The surface our binder covers is a patch of helices and loops, with exposed aromatic and aliphatic side chains among several charged ones. It belongs to a gamma-glutamylcyclotransferase AIG2-like domain-containing protein from Candidatus Pelagibacteraceae.

Here is the target: MIKALFVYGSLQPGAENEKYLKHIKGSWKEGYVLGNLVTEGWGSKIGFPVIRLNNKGDQIKGWLLESDELDRNWKMLDEFEGEEYKRSVTDIYLKDGSKQLAYIYELNE

And here is our starting minibinder, 69 residues long: RLSKEARAERSERGLRAVARALEELRSEGIPISPATVLRSSRDLKERVERGEELSEEDLEAFRAALRAR

Predicted starting complex, target first:
């Protein structure tokens, strides 16, 4: 059972939408995911970065939230991101050299 | 009469104008989800991609629609 979410855009600590995650009790760790930020898309250019996951892509920095409370929040988060994103699972690489499976919102193609 | 380079420049200006309009709302502390913005900007996106210049009235209507949410 995966109880982790990786965020790399407006939901990050210190970013403009962090408040949507502040009520979720958990631990935060810096890390990265492998992929490429979409640079040609409307959302990206107006301020909503989106990743296309790619094991041979760039290291995209972000934050891992681990929480038992995510299960009751997935519906709200899916609605927040909308139909342009899909929730997927991928490896997240942490500063200590370990890796962990987590959910992530990626480009919905 | 406009060259392809001139149309591309107009599209880039329009895109930056929409991004600035969103930045103004963010500076006011208005929470703006990706789903809401992308849905509300669909018509502006098409116009910008055609190289259409956006007026200040267009941008104000966009901001007003987002504030009403």
């Amino acid at each position: 059972m995966i109880k982790a979410l990786f965020v790399y855009g407006s939901l990050q600590p210190g970013a403009e939408n962090e408040k949507y995650l502040k009520h979720i009790k958990g631990s935060w760790k810096e890390g990265y995911v492998l992929g490429n930020l979409v640079t040609e898309g409307w959302g990206s250019k107006i301020g909503f970065p989106v990743i296309r996951l790619n094991n041979k892509g760039d290291q995209i920095k972000g934050w891992l939230l681990e929480s038992d409370e995510l299960d009751r929040n997935w519906k709200m988060l899916d609605e927040f991101e909308g139909e342009e994103y899909k929730r997927s699972v991928t490896d997240i690489y942490l500063k200590d050299g370990s890796k962990q499976l987590a959910y992530i919102y990626e480009l919905n193609e | 009469r406009l060259s392809k380079e001139a149309r591309a420049e107009r599209s880039e200006r329009g895109l930056r104008a929409v991004a600035r309009a969103l930045e103004e709302l963010r500076s006011e502390g208005i929470p703006i989800s990706p789903a809401t913005v992308l849905r509300s900007s669909r018509d502006l996106k098409e116009r910008v991609e055609r190289g259409e210049e956006l007026s200040e009235e267009d941008l104000e209507a966009f901001r007003a629609a987002l504030r009403a949410r």

Every structure here is modelled, so each effect on binding is a prediction, not a measurement.

The binder's first helix lies against the target's W42, K45, I46 and E16. A loop then passes the target's K19, N17 and F80, and the second helix meets its F48, F80, E84 and W42. Each step makes replacements in the binder and is compared with the current lead, the best design so far.

## Step 1: R26P, A35V, L44R

On the matter of R26P, A35V and L44R, predicted binding suffers badly. No reliable bound pose emerges. Proline cannot reproduce R26's salt bridge to the target's E16 and may distort the first helix, but the other replacements could share the blame.

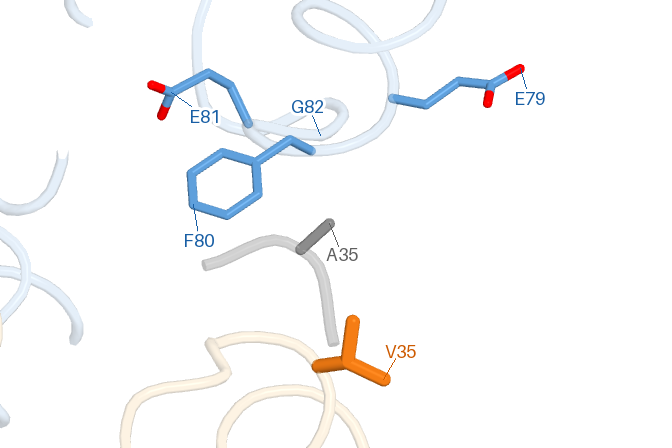
A35V, laid onto the earlier design's pose near target E79, F80, E81 and G82, with the old side chain gray, the new one orange and target residues blue. Throughout, dashed lines are the polar contacts of just the one model drawn; a bond that most other predictions lack is treated as absent in the text.

## Step 2: P34E, S41L

Should the binder carry P34E and S41L, its affinity is expected to fall steeply. The model cannot place it with confidence. P34 rests on the target's F48 and F80, perhaps a poor home for a charge, and leucine cannot make S41's hydrogen bond to target W42.

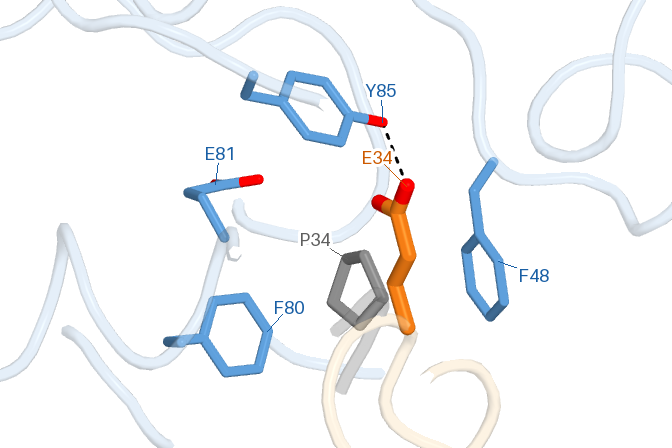
P34E beside target F48, F80, E81 and Y85.

## Step 3: A19Y, V37A

With A19Y and V37A, the modelled complex seems more tightly bound. In the first helix, A19 only grazes the target's K45 and I46, whereas tyrosine lies against its I46 and G47, plausibly covering unused surface. A37 still reaches target F48, and the binder's P34 adds target E81 and Y85. Credit belongs to the pair, and this becomes the current lead.

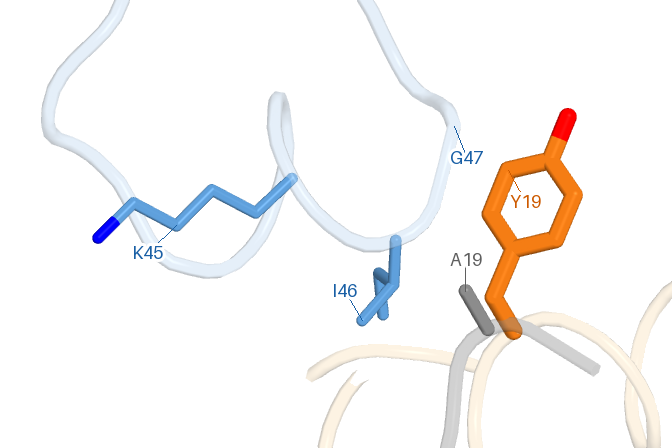
A19Y beside target K45, I46 and G47.

## Step 4: L15I, R26N

Given L15I and R26N, the binder is predicted to bind far less readily. Its position becomes uncertain. Isoleucine may fit the target's W42 and K45 less well than leucine, and asparagine lacks arginine's reach and charge toward target E16.

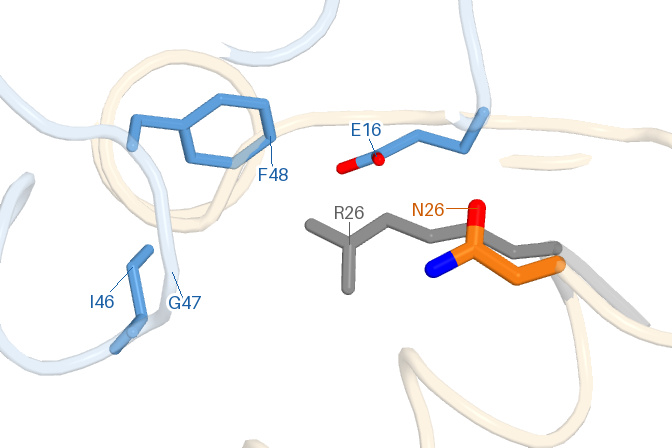
R26N, laid onto the earlier design's pose near target E16, I46, G47 and F48.

## Step 5: L38I

The predicted consequence of L38I is strengthened binding. Leucine, in the second helix, touches the target's E84. Isoleucine keeps that and adds W42 and G43, so moving the branch point apparently improves the fit. We carry I38 into the current lead.

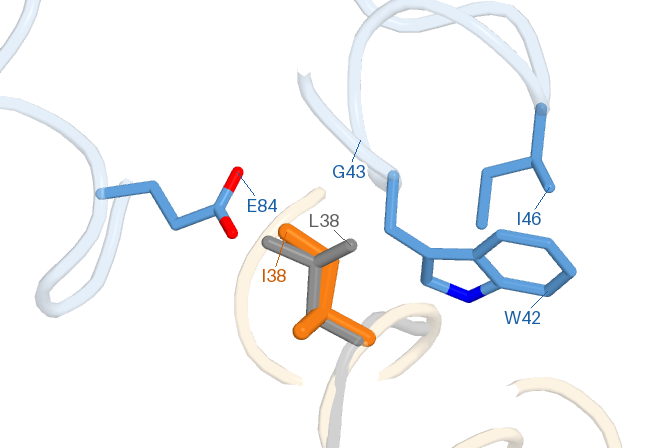
L38I beside target W42, G43, I46 and E84.

## Step 6: L15V, I38Q, K45F

The change to L15V, I38Q and K45F seems to hurt predicted binding greatly. We get no dependable pose. All three original side chains lean on the target's W42, so shortening one, making another polar and making the last aromatic may disturb that enclosure.

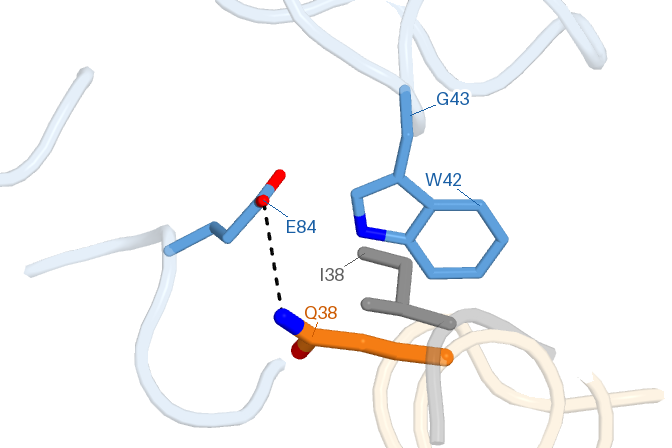
I38Q beside target W42, G43 and E84.

## Step 7: L15T, S33R, K45F

As for L15T, S33R and K45F, computed binding suffers severely. R33 stays on the target's F80, and F45 reaches its W42 and I46. But T15 has no stable contact, and despite gains elsewhere, the binder's V18, Y19 and P31 lose target W42, G47 and K19 respectively. Loosening the first helix may be the greater cost.

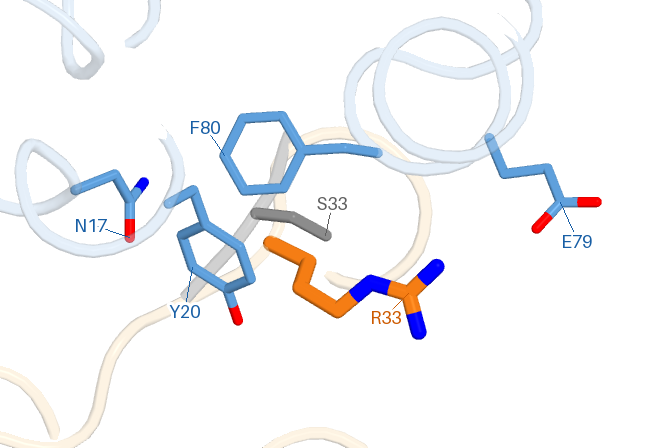
S33R beside target N17, Y20, E79 and F80.

## Step 8: V18A, I32L

Should the binder carry V18A and I32L, its predicted affinity drops sharply. L32 preserves the backbone hydrogen bond to target N17, but alanine scarcely reaches target W42, where valine sits snugly. The binder's Y19 also leaves target G47. A new salt bridge from binder R42 to target E83 apparently cannot compensate.

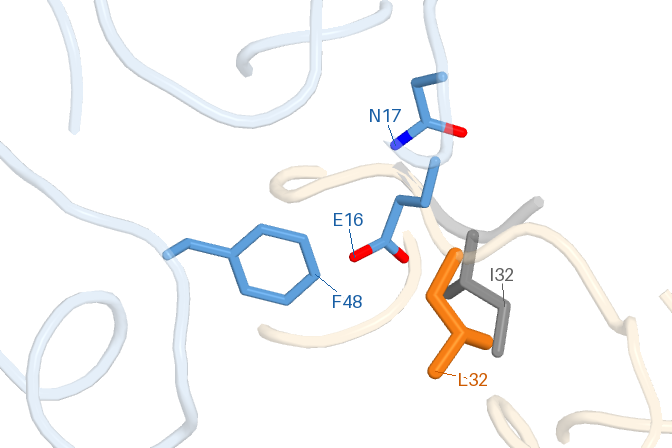
I32L beside target E16, N17 and F48.

## Step 9: L22M, A35L

With L22M and A35L, the modelled complex seems far more loosely bound. M22 adds target F48 to I46, and L35 adds target E79 and G82 while keeping its backbone bond to F80. Yet the binder's V18 and I38 leave target W42, and P31 leaves target K19, suggesting that the new side chains shift the binder.

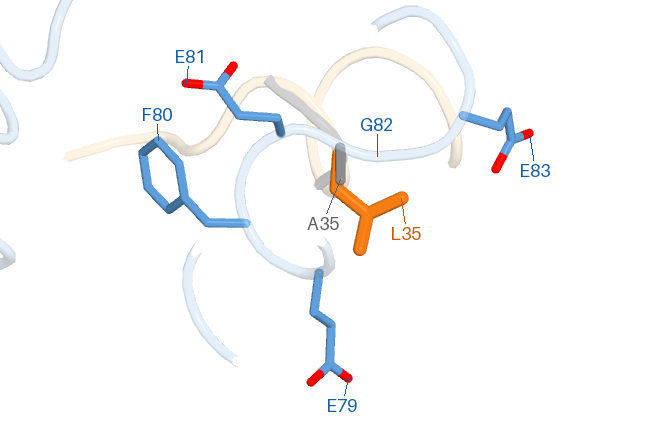
A35L beside target E79, F80, E81, G82 and E83.

## Step 10: S33Y, A37L

Bearing S33Y and A37L, the binder is expected to bind much less readily. No convincing pose is found. Both originals are small residues against target rings, F80 and F48 respectively, so crowding is a plausible cause.

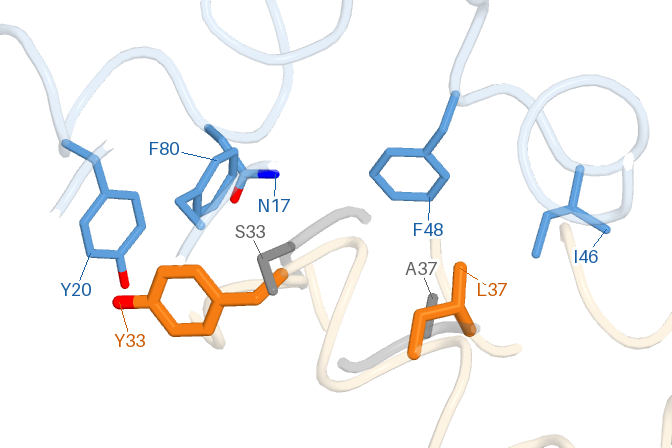
S33Y and A37L beside target N17, Y20, I46, F48 and F80.

## Step 11: I32Y

The computed consequence of I32Y is greatly weakened binding. This loop residue keeps its backbone bond to target N17 and gains target F48. However, the binder's Y19 loses target G47, and P34 loses target E81 and Y85. The rigid ring may wedge both helices out of position.

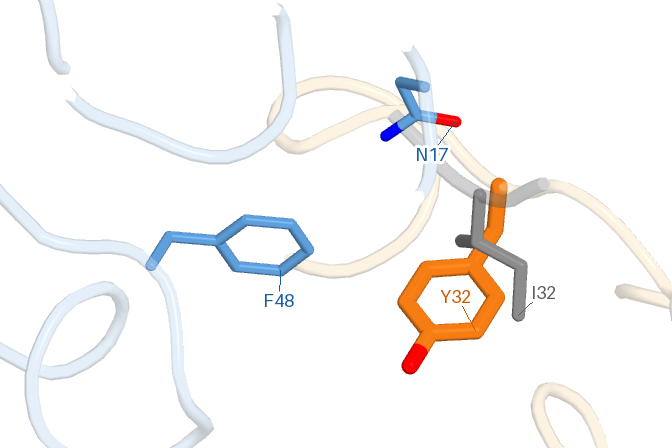
I32Y beside target N17 and F48.

## Step 12: L22K, A37G, K45R

The change to L22K, A37G and K45R seems, in the model, to hurt a great deal. The binder finds no trustworthy placement. Lysine brings charge to the target's hydrophobic I46, and glycine removes the methyl against its F48. We cannot separate these from arginine's effect beside target W42.

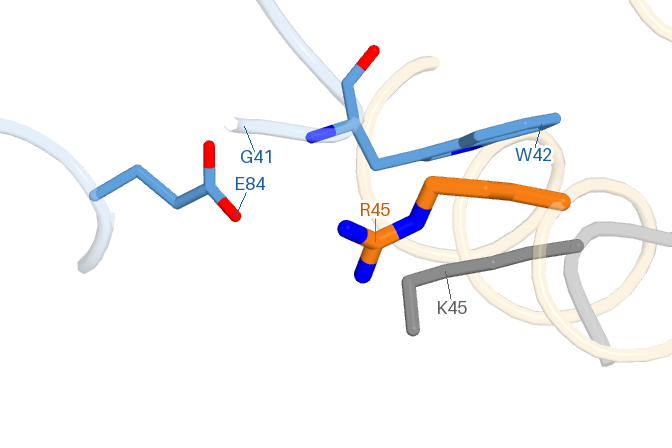
K45R, laid onto the earlier design's pose near target G41, W42 and E84.

## Step 13: P34R

On the matter of P34R, predicted binding suffers heavily. Proline nestles among the target's F48, F80, E81 and Y85. Arginine hydrogen-bonds to target S44 and the F48 backbone, and forms a salt bridge with E84. But the binder's A35 loses its backbone bond to target F80, and I38 loses target W42 and E84. The long side chain probably displaces the start of the second helix.

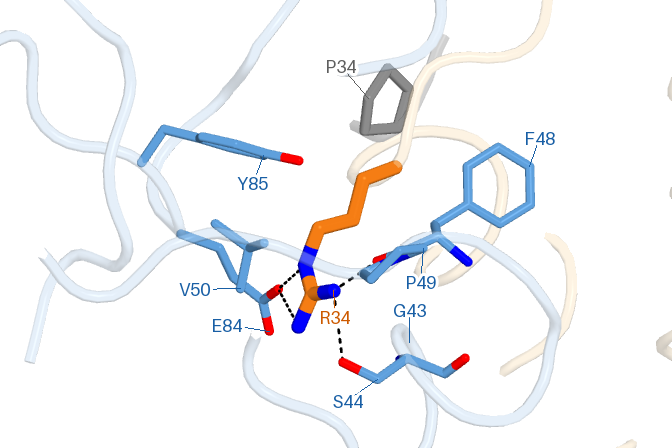
P34R beside target G43, S44, F48, E84 and Y85.

## Step 14: R26K, I32M

Should the binder carry R26K and I32M, its affinity is expected to hold roughly steady. Lysine keeps the salt bridge to target E16, methionine keeps the backbone bond to target N17, and both touch target F48. Flexible methionine may fit where tyrosine does not. The current lead stays.

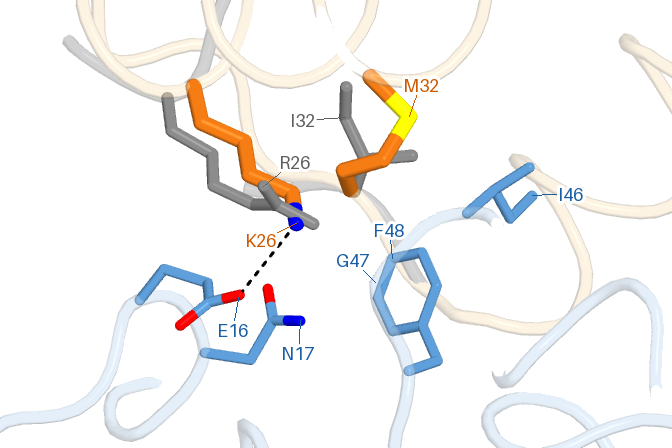
R26K and I32M beside target E16, N17, I46, G47 and F48.

## Step 15: P31N

With P31N, the modelled complex seems more loosely bound. In the current lead, this loop proline rests on the target's K19 and Y20. Asparagine leaves Y20 and hydrogen-bonds to target K19 and the E16 backbone. Those bonds may not repay the cost of stripping water from an amide.

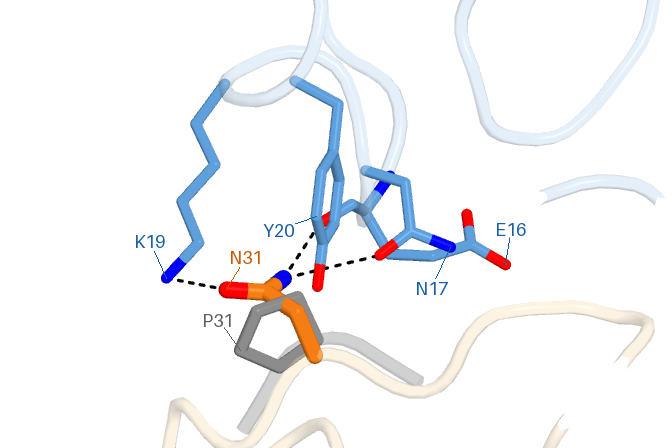
P31N beside target E16, N17, K19 and Y20.

## Step 16: P31L

Given P31L, the binder is predicted to bind about as before. Leucine covers the target's K19 and Y20 just as proline does, suggesting that nonpolar character matters more here than the ring. We keep the current lead.

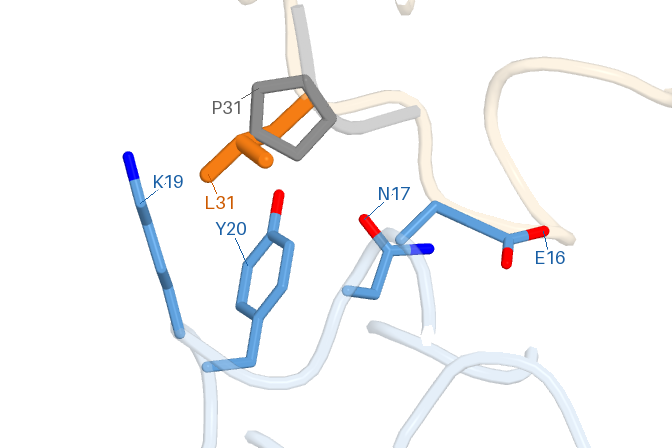
P31L beside target E16, N17, K19 and Y20.

## Step 17: R26K, P31A, A35N

The predicted consequence of R26K, P31A and A35N is strengthened binding. K26 touches target E16 without a salt bridge, A31 keeps target K19 but not Y20, and the binder's P34 lets go of target E81. N35 retains the backbone bond to target F80, adds a hydrogen bond to the E79 backbone and rests on G82. That looks the likeliest gain, though it is never tested alone. All three join the current lead.

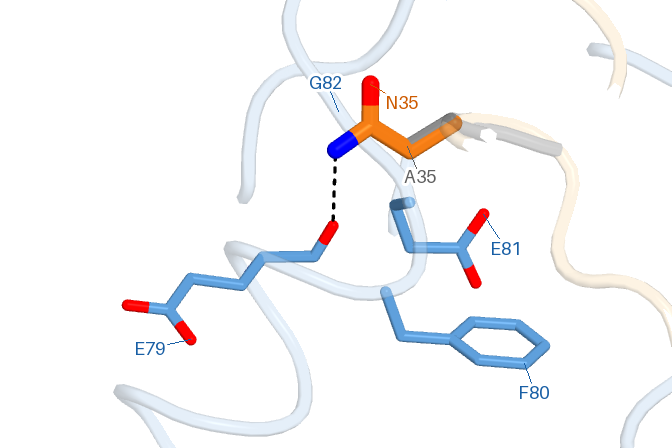
A35N beside target E79, F80, E81 and G82.

## Step 18: P34R, N35E

The change to P34R and N35E seems to hurt computed binding badly. Arginine now forms a salt bridge with target E81 and hydrogen-bonds to Y85 and the F48 backbone. But E35 merely touches target F80, without asparagine's bonds to the E79 and F80 backbones, and the binder's I32 loses its bond to target N17. Again, new side-chain bonds seem a poor trade for backbone pairing.

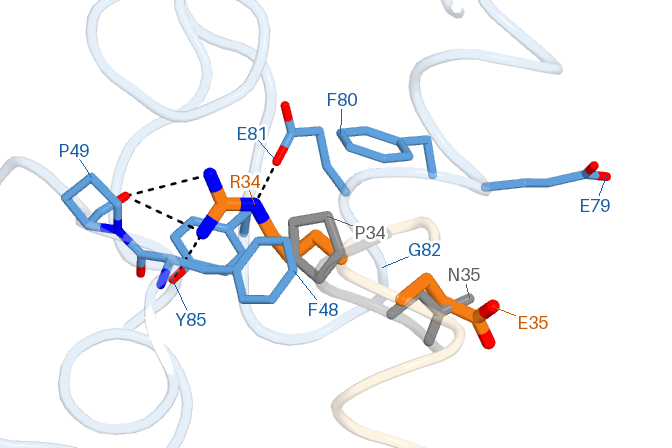
P34R and N35E beside target F48, E79, F80, E81, G82 and Y85.

## Step 19: K26G, K45F

As for K26G and K45F, predicted binding suffers greatly. The pose cannot be settled. Glycine removes the side chain against target E16 and may loosen the first helix, while phenylalanine alters the packing on target W42. Either could be responsible.

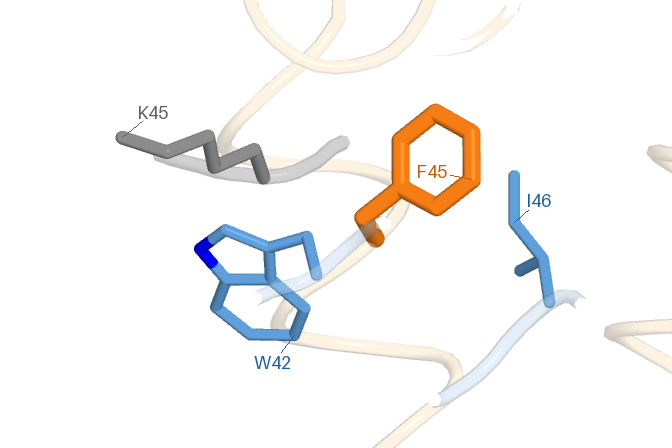
K45F beside target W42 and I46.

## What this target wants

The best design overall comes from step 17 and carries A19Y, R26K, P31A, A35N, V37A and L38I. It is predicted to bind far better than the start, with a confidently modelled interface.

Its sequence is: RLSKEARAERSERGLRAVYRALEELKSEGIAISPNTAIRSSRDLKERVERGEELSEEDLEAFRAALRAR

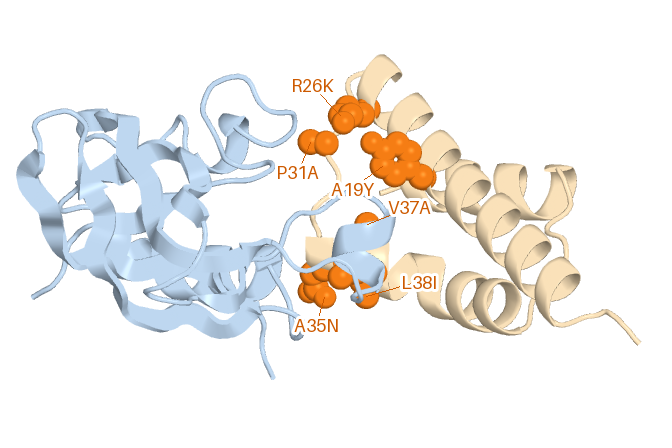
The whole final complex, with the target pale blue, the binder pale orange and side chains that differ from the start as orange spheres.

The predictions favor surrounding the target's W42 with the binder's L15, V18, I38, K45 and V48, plus a hydrogen bond from S41. They favor binder Y19 and L22 over target I46, a long basic residue at 26 near target E16, and a nonpolar one at 31 against target K19.

Around the target's F48 and F80, they favor compact binder residues: S33, P34 and A37. The backbone bonds from binder 32 to target N17 and from 35 to F80 seem worth protecting, with asparagine at 35 also reaching the target's E79 backbone.

They disfavor arginine at binder position 34, tyrosine at 32 and asparagine at 31. Replacing the binder's L15 or K45 also looks risky, though neither is tested alone. Above all, the predictions argue against new contacts that come at the price of W42 packing or backbone pairing.